# Editing a nanobody against the copper chaperone PCu(A)C

The starting design was a 124-residue nanobody modelled against a strand-rich surface of the copper chaperone PCu(A)C from an unclassified member of the Nitrosomonadales. All structures and binding effects described here were computed, and however plausible, none was measured.

Target sequence: MIKPYQSGPHKFGWLLLALLLSTGVHADGIQVDGAWARAVPGRDSANVFMFITSVQDATLVGASSPAAKAVELRTMTHKGSMMTTHGVESVSLPANKRVDMTSIHGYHLALTGLSAPLQAGATVPLTLNVETAGKQNIKVDVRAEVRPAKK

Starting nanobody: QVQLVESGGGLVQAGGSLRLSCAASRRTDSISSMAWFRQAPGKEREFVAKIRWRIGITTYGDSVKGRFTISRDKGKNTVYLQMDSLKPEDTAVYYCAARKAYFSSTDPSTFDYWGQGTQVTVSS

Computed backbone of the complex, before any changes:
């Protein structure tokens, strides 16, 4: 007795088609997560923190926000026991590395000349400018969640 | 730490051209951008033009757009301002400036290094 032949090419065809749809769009390969902001007490400034991952080698070359007169790229470095803060020209985004910009003691963004006080629970809109290895310039819109001021 | 020296200023008739140069005394590998500002008597310092040092992107003030061109020669650590179709209202002291950090604004307070300035006078 011959068993019924079951042809199921749809499952293989569907799976193969899904694999073929995995071709990358390199220009859109920037992910931002964990974005938040905190006002600096007694000032019209705030810091913005996030993680950035790029699927290709890229560089964060700038940022802007309608909420502030200026956005600066900053870092803080240790030299022995001393901590120094300074501005930087850009931030490197090596391919597939989740770049940590979540600490005042590392790379972060500074907003100065805030147009209004930041309210905890609101969001701060930013636009990141990213240059890819192929010299494409990508704008990435970010909404940073405002956290309560420390103490 | 970086010394900026402007040259190329002078007296020119309206409709004429001048080329300003600004040479940096040291390597500019830590410089984010270089810019030109100007100050006319009784006025605040005005942004003229900026160039991102590494990537070459330019930005112009509205009053000079289409008439002035900023450029750089990285090998000479020099920035240039080509000024064409000059008007009497372009009369000012022109300052070269540089900054190490990225800023989204062109406010003069964001610039770390300044030249002493060069006079440009445009007669009618």
């Amino acid at each position: 007795m011959i068993k019924p032949y079951q042809s199921g090419p749809h499952k293989f065809g569907w799976l193969l088609l899904a694999l073929l749809l995995s071709t990358g769009v390199h220009a859109d390969g920037i992910q931002v997560d964990g974005a938040w902001a905190r006002a600096v007490p007694g000032r019209d400034s705030a810091n913005v923190f996030m993680f950035i991952t790029s699927v290709q080698d890229a560089t964060l070359v700038g940022a802007s926000s309608p909420a502030a007169k200026a956005v600066e790229l900053r870092t803080m470095t240790h030299k022995g026991s001393m901590m120094t803060t300074h501005g930087v020209e850009s931030v490197s985004l090596p391919a597939n590395k989740r770049v940590d910009m979540t600490s005042i003691h590392g790379y972060h963004l500074a907003l100065t000349g805030l147009s209004a006080p930041l309210q905890a629970g609101a969001t701060v809109p930013l636009t990141l400018n990213v240059e890819t290895a192929g010299k494409q310039n990508i704008k990435v819109d970010v909404r940073a969640e405002v956290r309560p001021a420390k103490k | 730490q970086v010394q900026l020296v402007e040259s190329g200023g002078g007296l020119v008739q309206a409709g004429g051209s001048l080329r300003l140069s600004c040479a940096a005394s040291r390597r500019t590998d830590s410089i984010s951008s270089m810019a030109w500002f100007r100050q006319a008597p009784g006025k605040e310092r005005e942004f003229v033009a900026k160039i991102r040092w590494r990537i070459g992107i330019t930005t112009y003030g509205d009053s000079v757009k289409g008439r002035f061109t900023i450029s750089r020669d990285k090998g000479k650590n020099t920035v240039y301002l080509q000024m064409d179709s000059l008007k009497p209202e372009d009369t000012a002291v022109y300052y070269c400036a540089a900054r190490k950090a990225y800023f989204s604004s062109t406010d003069p307070s964001t610039f770390d290094y300044w030249g002493q300035g060069t006079q440009v006078t445009v007669s009618s």

Numbering runs sequentially along each chain and follows no antibody scheme. In CDR3, binder Y102 lay against target G62, A63, L73 and E89, and both it and binder S104 made backbone-to-backbone hydrogen bonds, with target V88 and V71 respectively. Binder A101, F103 and S105 rested on target G87, E72 and A70, in that order. From CDR2, R52 formed a salt bridge with target E89, and R54 with target E89 and E131, while S32 of CDR1 also touched E89.

Each candidate carried one edit and was compared with the template, the best design up to that point.

## I55Y

The CDR2 edit I55Y was predicted to be beneficial. The isoleucine had only grazed target E131, whereas the tyrosine packed against target V61, E89 and E131 and hydrogen-bonded to S90. A broad ring tipped with a hydroxyl probably suited this partly greasy, partly polar patch, enough to outweigh the loss of binder R52's salt bridge with target E89. This candidate became the template.

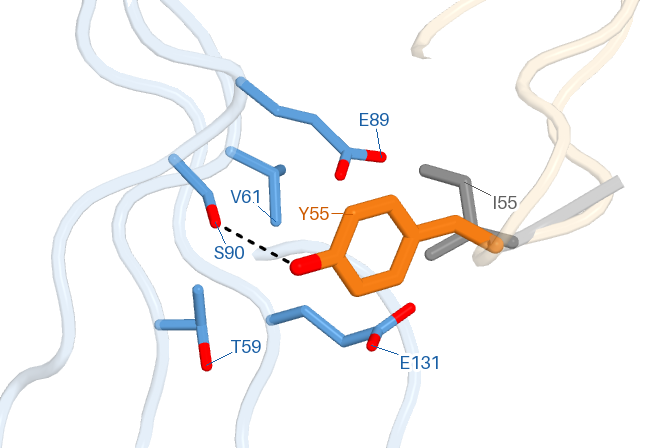
I55Y beside target V61, E89, S90 and E131, with the old side chain in gray, the new one in orange and target residues in blue. In every panel, a dashed line is a polar contact in that particular model; the description keeps to bonds found in a majority of the models.

## R52T

R52T, also in CDR2, was predicted to be strongly deleterious. The arginine had hydrogen-bonded to the backbone of target V61 and E89, and with threonine the nanobody could no longer be placed reliably. Threonine was presumably too short to reach those backbone groups, and it offered no positive charge to an acidic neighbourhood. R52 was kept.

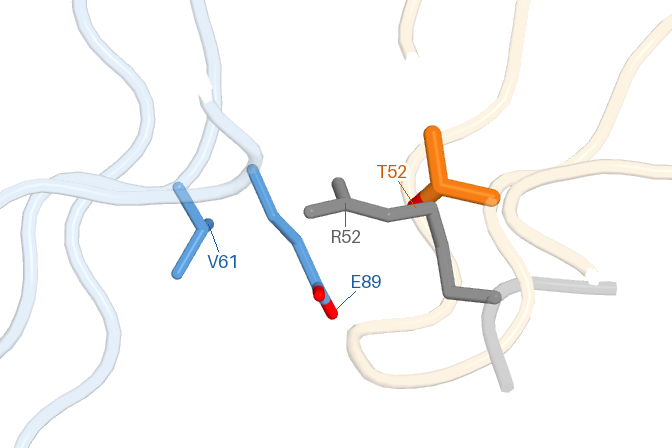
R52T with target V61 and E89.

## S104W

Replacing S104 of CDR3 with tryptophan (S104W) was predicted to be highly deleterious. The serine had fitted against target S64 and V71 while hydrogen-bonding to the V71 backbone. The candidate had no dependable binding pose, plausibly because an indole could not fit where the two main chains ran so close. The template was unchanged.

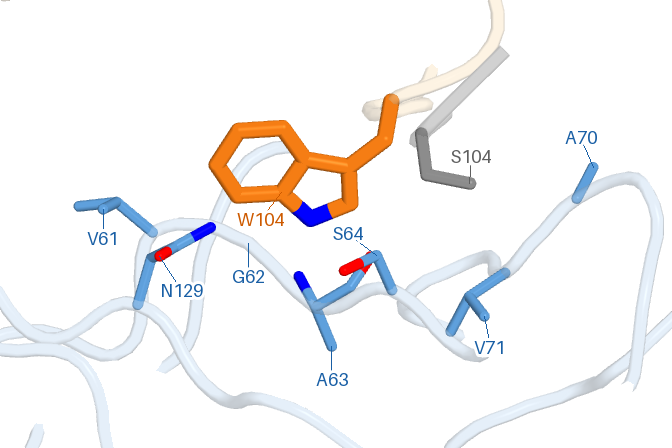
S104W laid onto the earlier design's pose, among target residues including S64, A70 and V71.

## S32G

In CDR1, S32G was predicted to be beneficial. The serine had pressed against target E89, which the glycine hardly reached. Binder R52 regained its salt bridge with E89, and binder Y55 and A101 picked up packing on target S90 and V88 respectively. Removing the side chain may have left room for the glutamate and the surrounding loops to settle. G32 joined Y55 in the template.

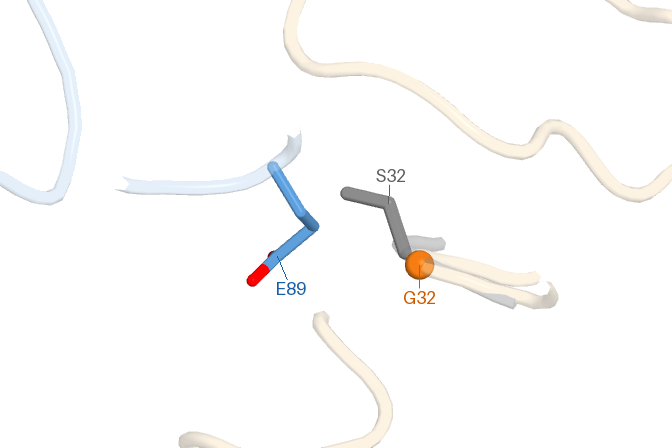
S32G next to target E89.

## F103N

A strongly beneficial effect was predicted for F103N in CDR3. The phenylalanine had leaned on target E72, while the asparagine only brushed A70, V71 and E72. The gains appeared next door, where binder Y102 added packing on target A63 and a hydrogen bond from its backbone to E89. A compact polar residue may have let the loop seat better than a ring against a glutamate did. The edit was carried forward.

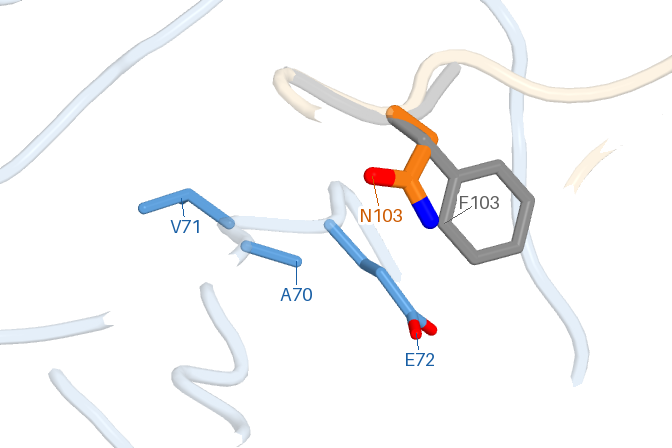
F103N alongside target A70, V71 and E72.

## N103R

At the same position, N103R was predicted to be strongly deleterious. Unlike the lightly touching asparagine, the arginine formed a salt bridge with target E72, but it also came near the like charge of target R74. Binder Y102 lost both of its recent gains, and binder S104 stopped packing on target V71. The new ion pair apparently did not repay the disturbance to its neighbours, and N103 stayed.

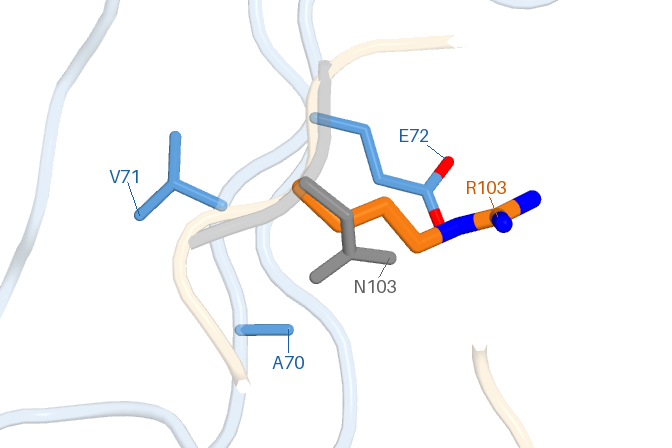
N103R alongside target A70, V71 and E72.

## N103G

Removing that side chain, with N103G, was also predicted to be highly deleterious. Glycine kept faint contact with target V71 and E72, but binder A101 came away from target G87 and V88. Binder R54 replaced R52 in the salt bridge with target E89, and binder Y55 and I57 gained packing on target E89 and V61 respectively. Smallness alone was not enough, perhaps because glycine left CDR3 too flexible. The template kept its asparagine.

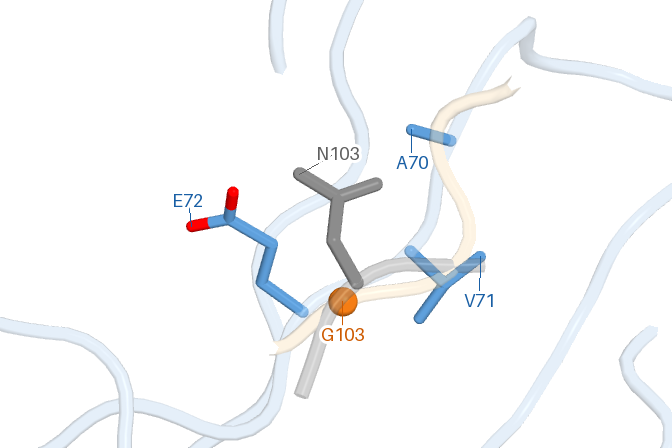
N103G with target A70, V71 and E72.

## Y102R

The CDR3 edit Y102R was predicted to be severely deleterious. The tyrosine had covered target G62, A63, L73 and E89 and made hydrogen bonds to A63, V88 and E89. No trustworthy pose emerged with arginine. Although an acid lay close by, a flexible, charged side chain probably could not replace a flat ring over the mostly nonpolar remainder of this site. The edit was dropped.

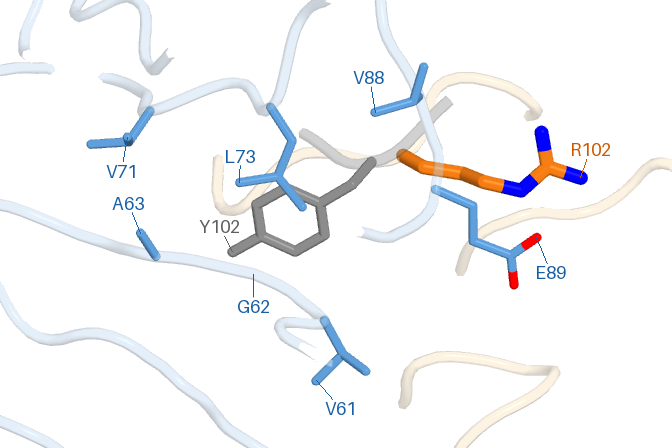
Y102R amid target residues including G62, A63, L73, V88 and E89.

## A101F

A101F, one residue earlier in CDR3, was predicted to be neutral. Phenylalanine packed on target G87 and V88, just as alanine had, while binder Y55 lost its packing on target E131 and binder Y102 its packing on A63. The position seemed to have room for a ring without offering it any new partner. The template retained alanine.

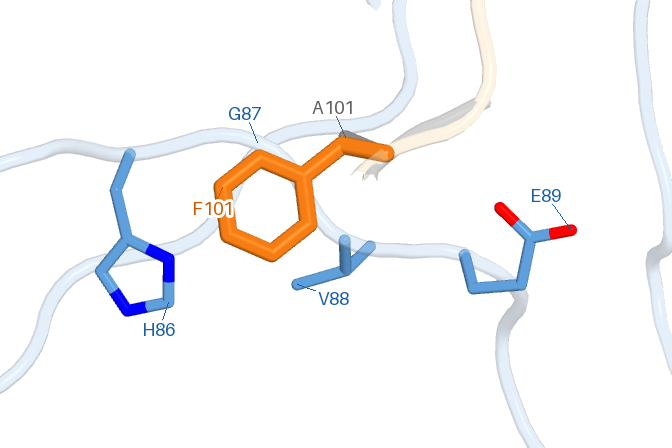
A101F near target H86, G87, V88 and E89.

## Y55R

Back in CDR2, Y55R was predicted to be strongly deleterious. The arginine packed on target V61 and E89 and formed a salt bridge with E131, but gave up the tyrosine's packing and hydrogen bond with S90. Binder R54 and I57 gained contacts with target E89 and V61 respectively, while binder A101 left target G87 and V88, and binder Y102 left G62. This suggested a shift toward CDR2 at the expense of CDR3. Y55 remained.

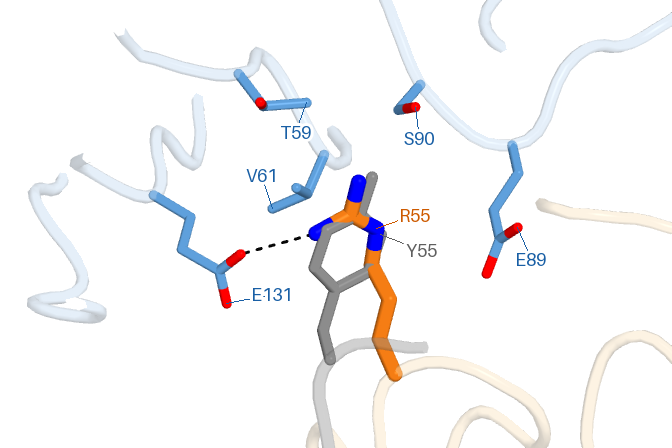
Y55R beside target T59, V61, E89, S90 and E131.

## N103Y

For N103Y in CDR3, the predicted effect was highly deleterious. Where asparagine had skimmed the surface, tyrosine packed on target E72 as the original phenylalanine had, and binder S104 lost its packing on target S64. Bulk here again seemed to unsettle a neighbour, and the hydroxyl brought no compensating hydrogen bond. The candidate was set aside.

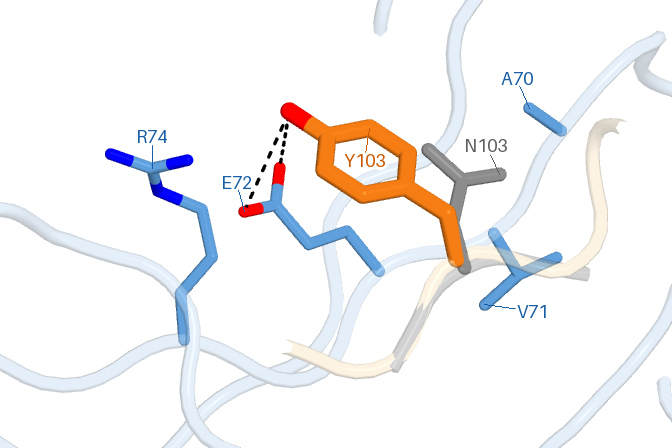
N103Y with target A70, V71, E72 and R74.

## S105Y

S105Y, further along CDR3, was predicted to be severely deleterious. The serine had rested on target A70, and with tyrosine the model found no convincing arrangement of the complex. Crowding against the target strand was a likely cause, though without a pose this remained conjecture. The serine was kept.

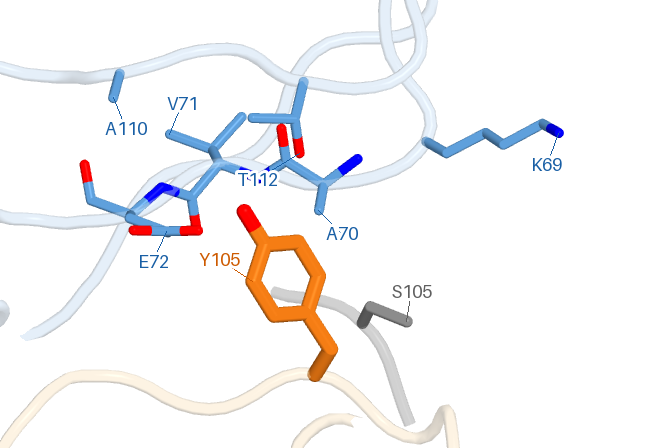
S105Y laid onto the earlier design's pose, near target residues including K69, A70, V71 and E72.

## N103M

The edit N103M was predicted to be strongly deleterious. Methionine packed on target A70 and E72, which asparagine had only brushed, but binder Y102 lost its packing on target A63 and its backbone hydrogen bond to E89. Binder Y55 also traded target E131 for E89. Even a flexible, uncharged side chain appeared to gain its own contacts at the loop's expense, so the template stood.

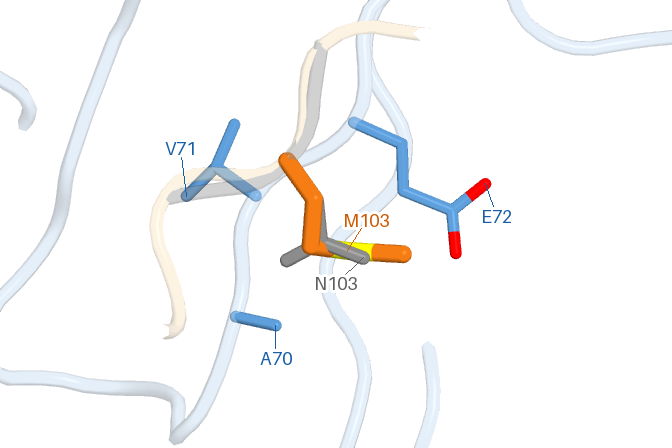
N103M alongside target A70, V71 and E72.

## Y102K

With Y102K, the prediction was a highly deleterious effect. Like arginine, lysine left the nanobody without a reliable pose. A slender chain with a charged tip presumably could reproduce neither the ring's coverage of target G62, A63 and L73 nor the tyrosine's hydrogen bond to the A63 backbone. Y102 was retained.

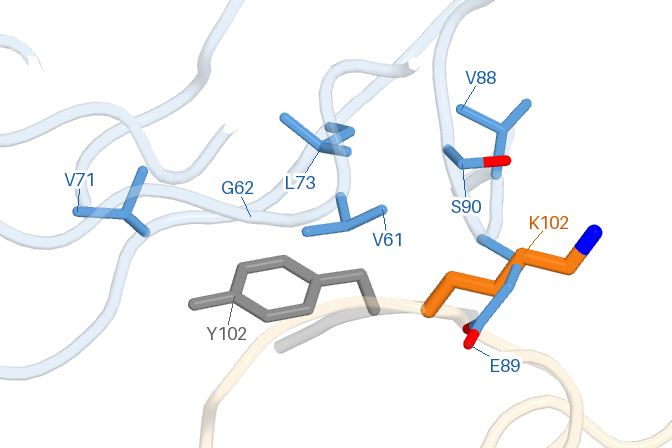
Y102K laid onto the earlier design's pose, among target residues including G62, L73, V88 and E89.

## S33D

S33D in CDR1 was predicted to be deleterious. Neither serine nor aspartate made lasting contact with the target, yet binder R52 lost its salt bridge with target E89, and binder Y102 its backbone hydrogen bond to that residue. Binder R54 took up the salt bridge, and binder Y55 gained packing on target T59 and E89. The added negative charge may have indirectly upset the network around that glutamate. The edit was not adopted.

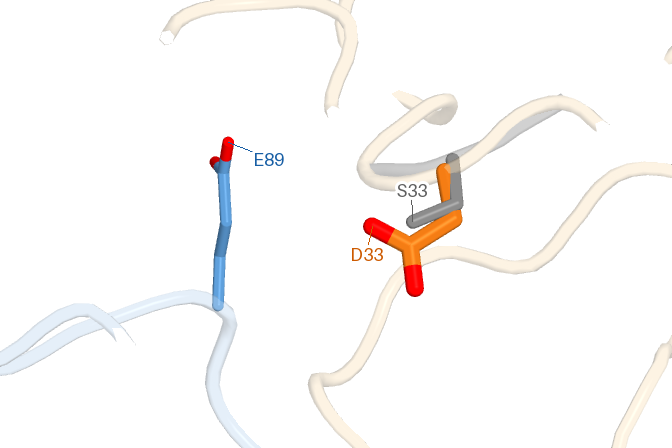
S33D with target E89.

## K100R

The CDR3 edit K100R was predicted to be neutral. Both side chains made only glancing contact with target E89, and the one other change was that binder Y55 stopped packing on target E131. Exchanging one positive residue for another at the margin of the interface apparently mattered little, and the lysine stayed.

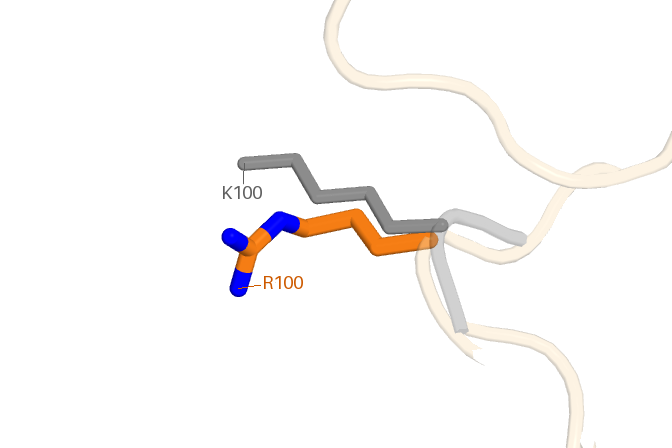
K100R, with no target residue close enough to be drawn.

## The final design and what the target favored

The best design was S32G/I55Y/F103N. It had a confidently modelled interface and was predicted to bind far better than the starting nanobody.

Final nanobody: QVQLVESGGGLVQAGGSLRLSCAASRRTDSIGSMAWFRQAPGKEREFVAKIRWRYGITTYGDSVKGRFTISRDKGKNTVYLQMDSLKPEDTAVYYCAARKAYNSSTDPSTFDYWGQGTQVTVSS

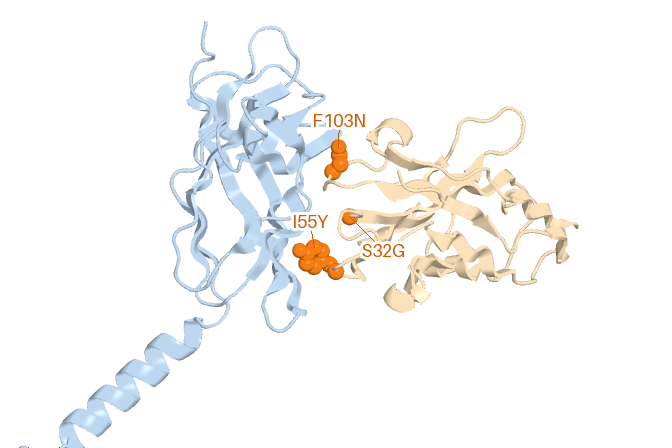
The whole final complex, with the target in pale blue, the binder in pale orange and side chains that differ from the start as orange spheres.

The predictions favored an interface carried by binder R52 and Y55 in CDR2, with A101, Y102, S104 and S105 in CDR3. They favored tyrosine at 102, spread over target G62, A63 and L73, and small residues at 104 and 105, where the loop ran close to target A70 and V71. Position 101 accepted alanine or phenylalanine. In CDR2, the preference was for arginine at 52, reaching target V61 and E89, and tyrosine at 55, covering target V61 and hydrogen-bonding to S90. Glycine at binder position 32 and asparagine at 103 scarcely touched the target and seemed to help by letting other residues sit well.

The predictions argued against large aromatics at binder positions 104 and 105, larger side chains or glycine at 103, threonine at 52 and aspartate at 33. They also discouraged exchanging either interface tyrosine for a positive residue. New salt bridges to target E72 or E131 did not pay off when the close fit of CDR3 was lost along the way.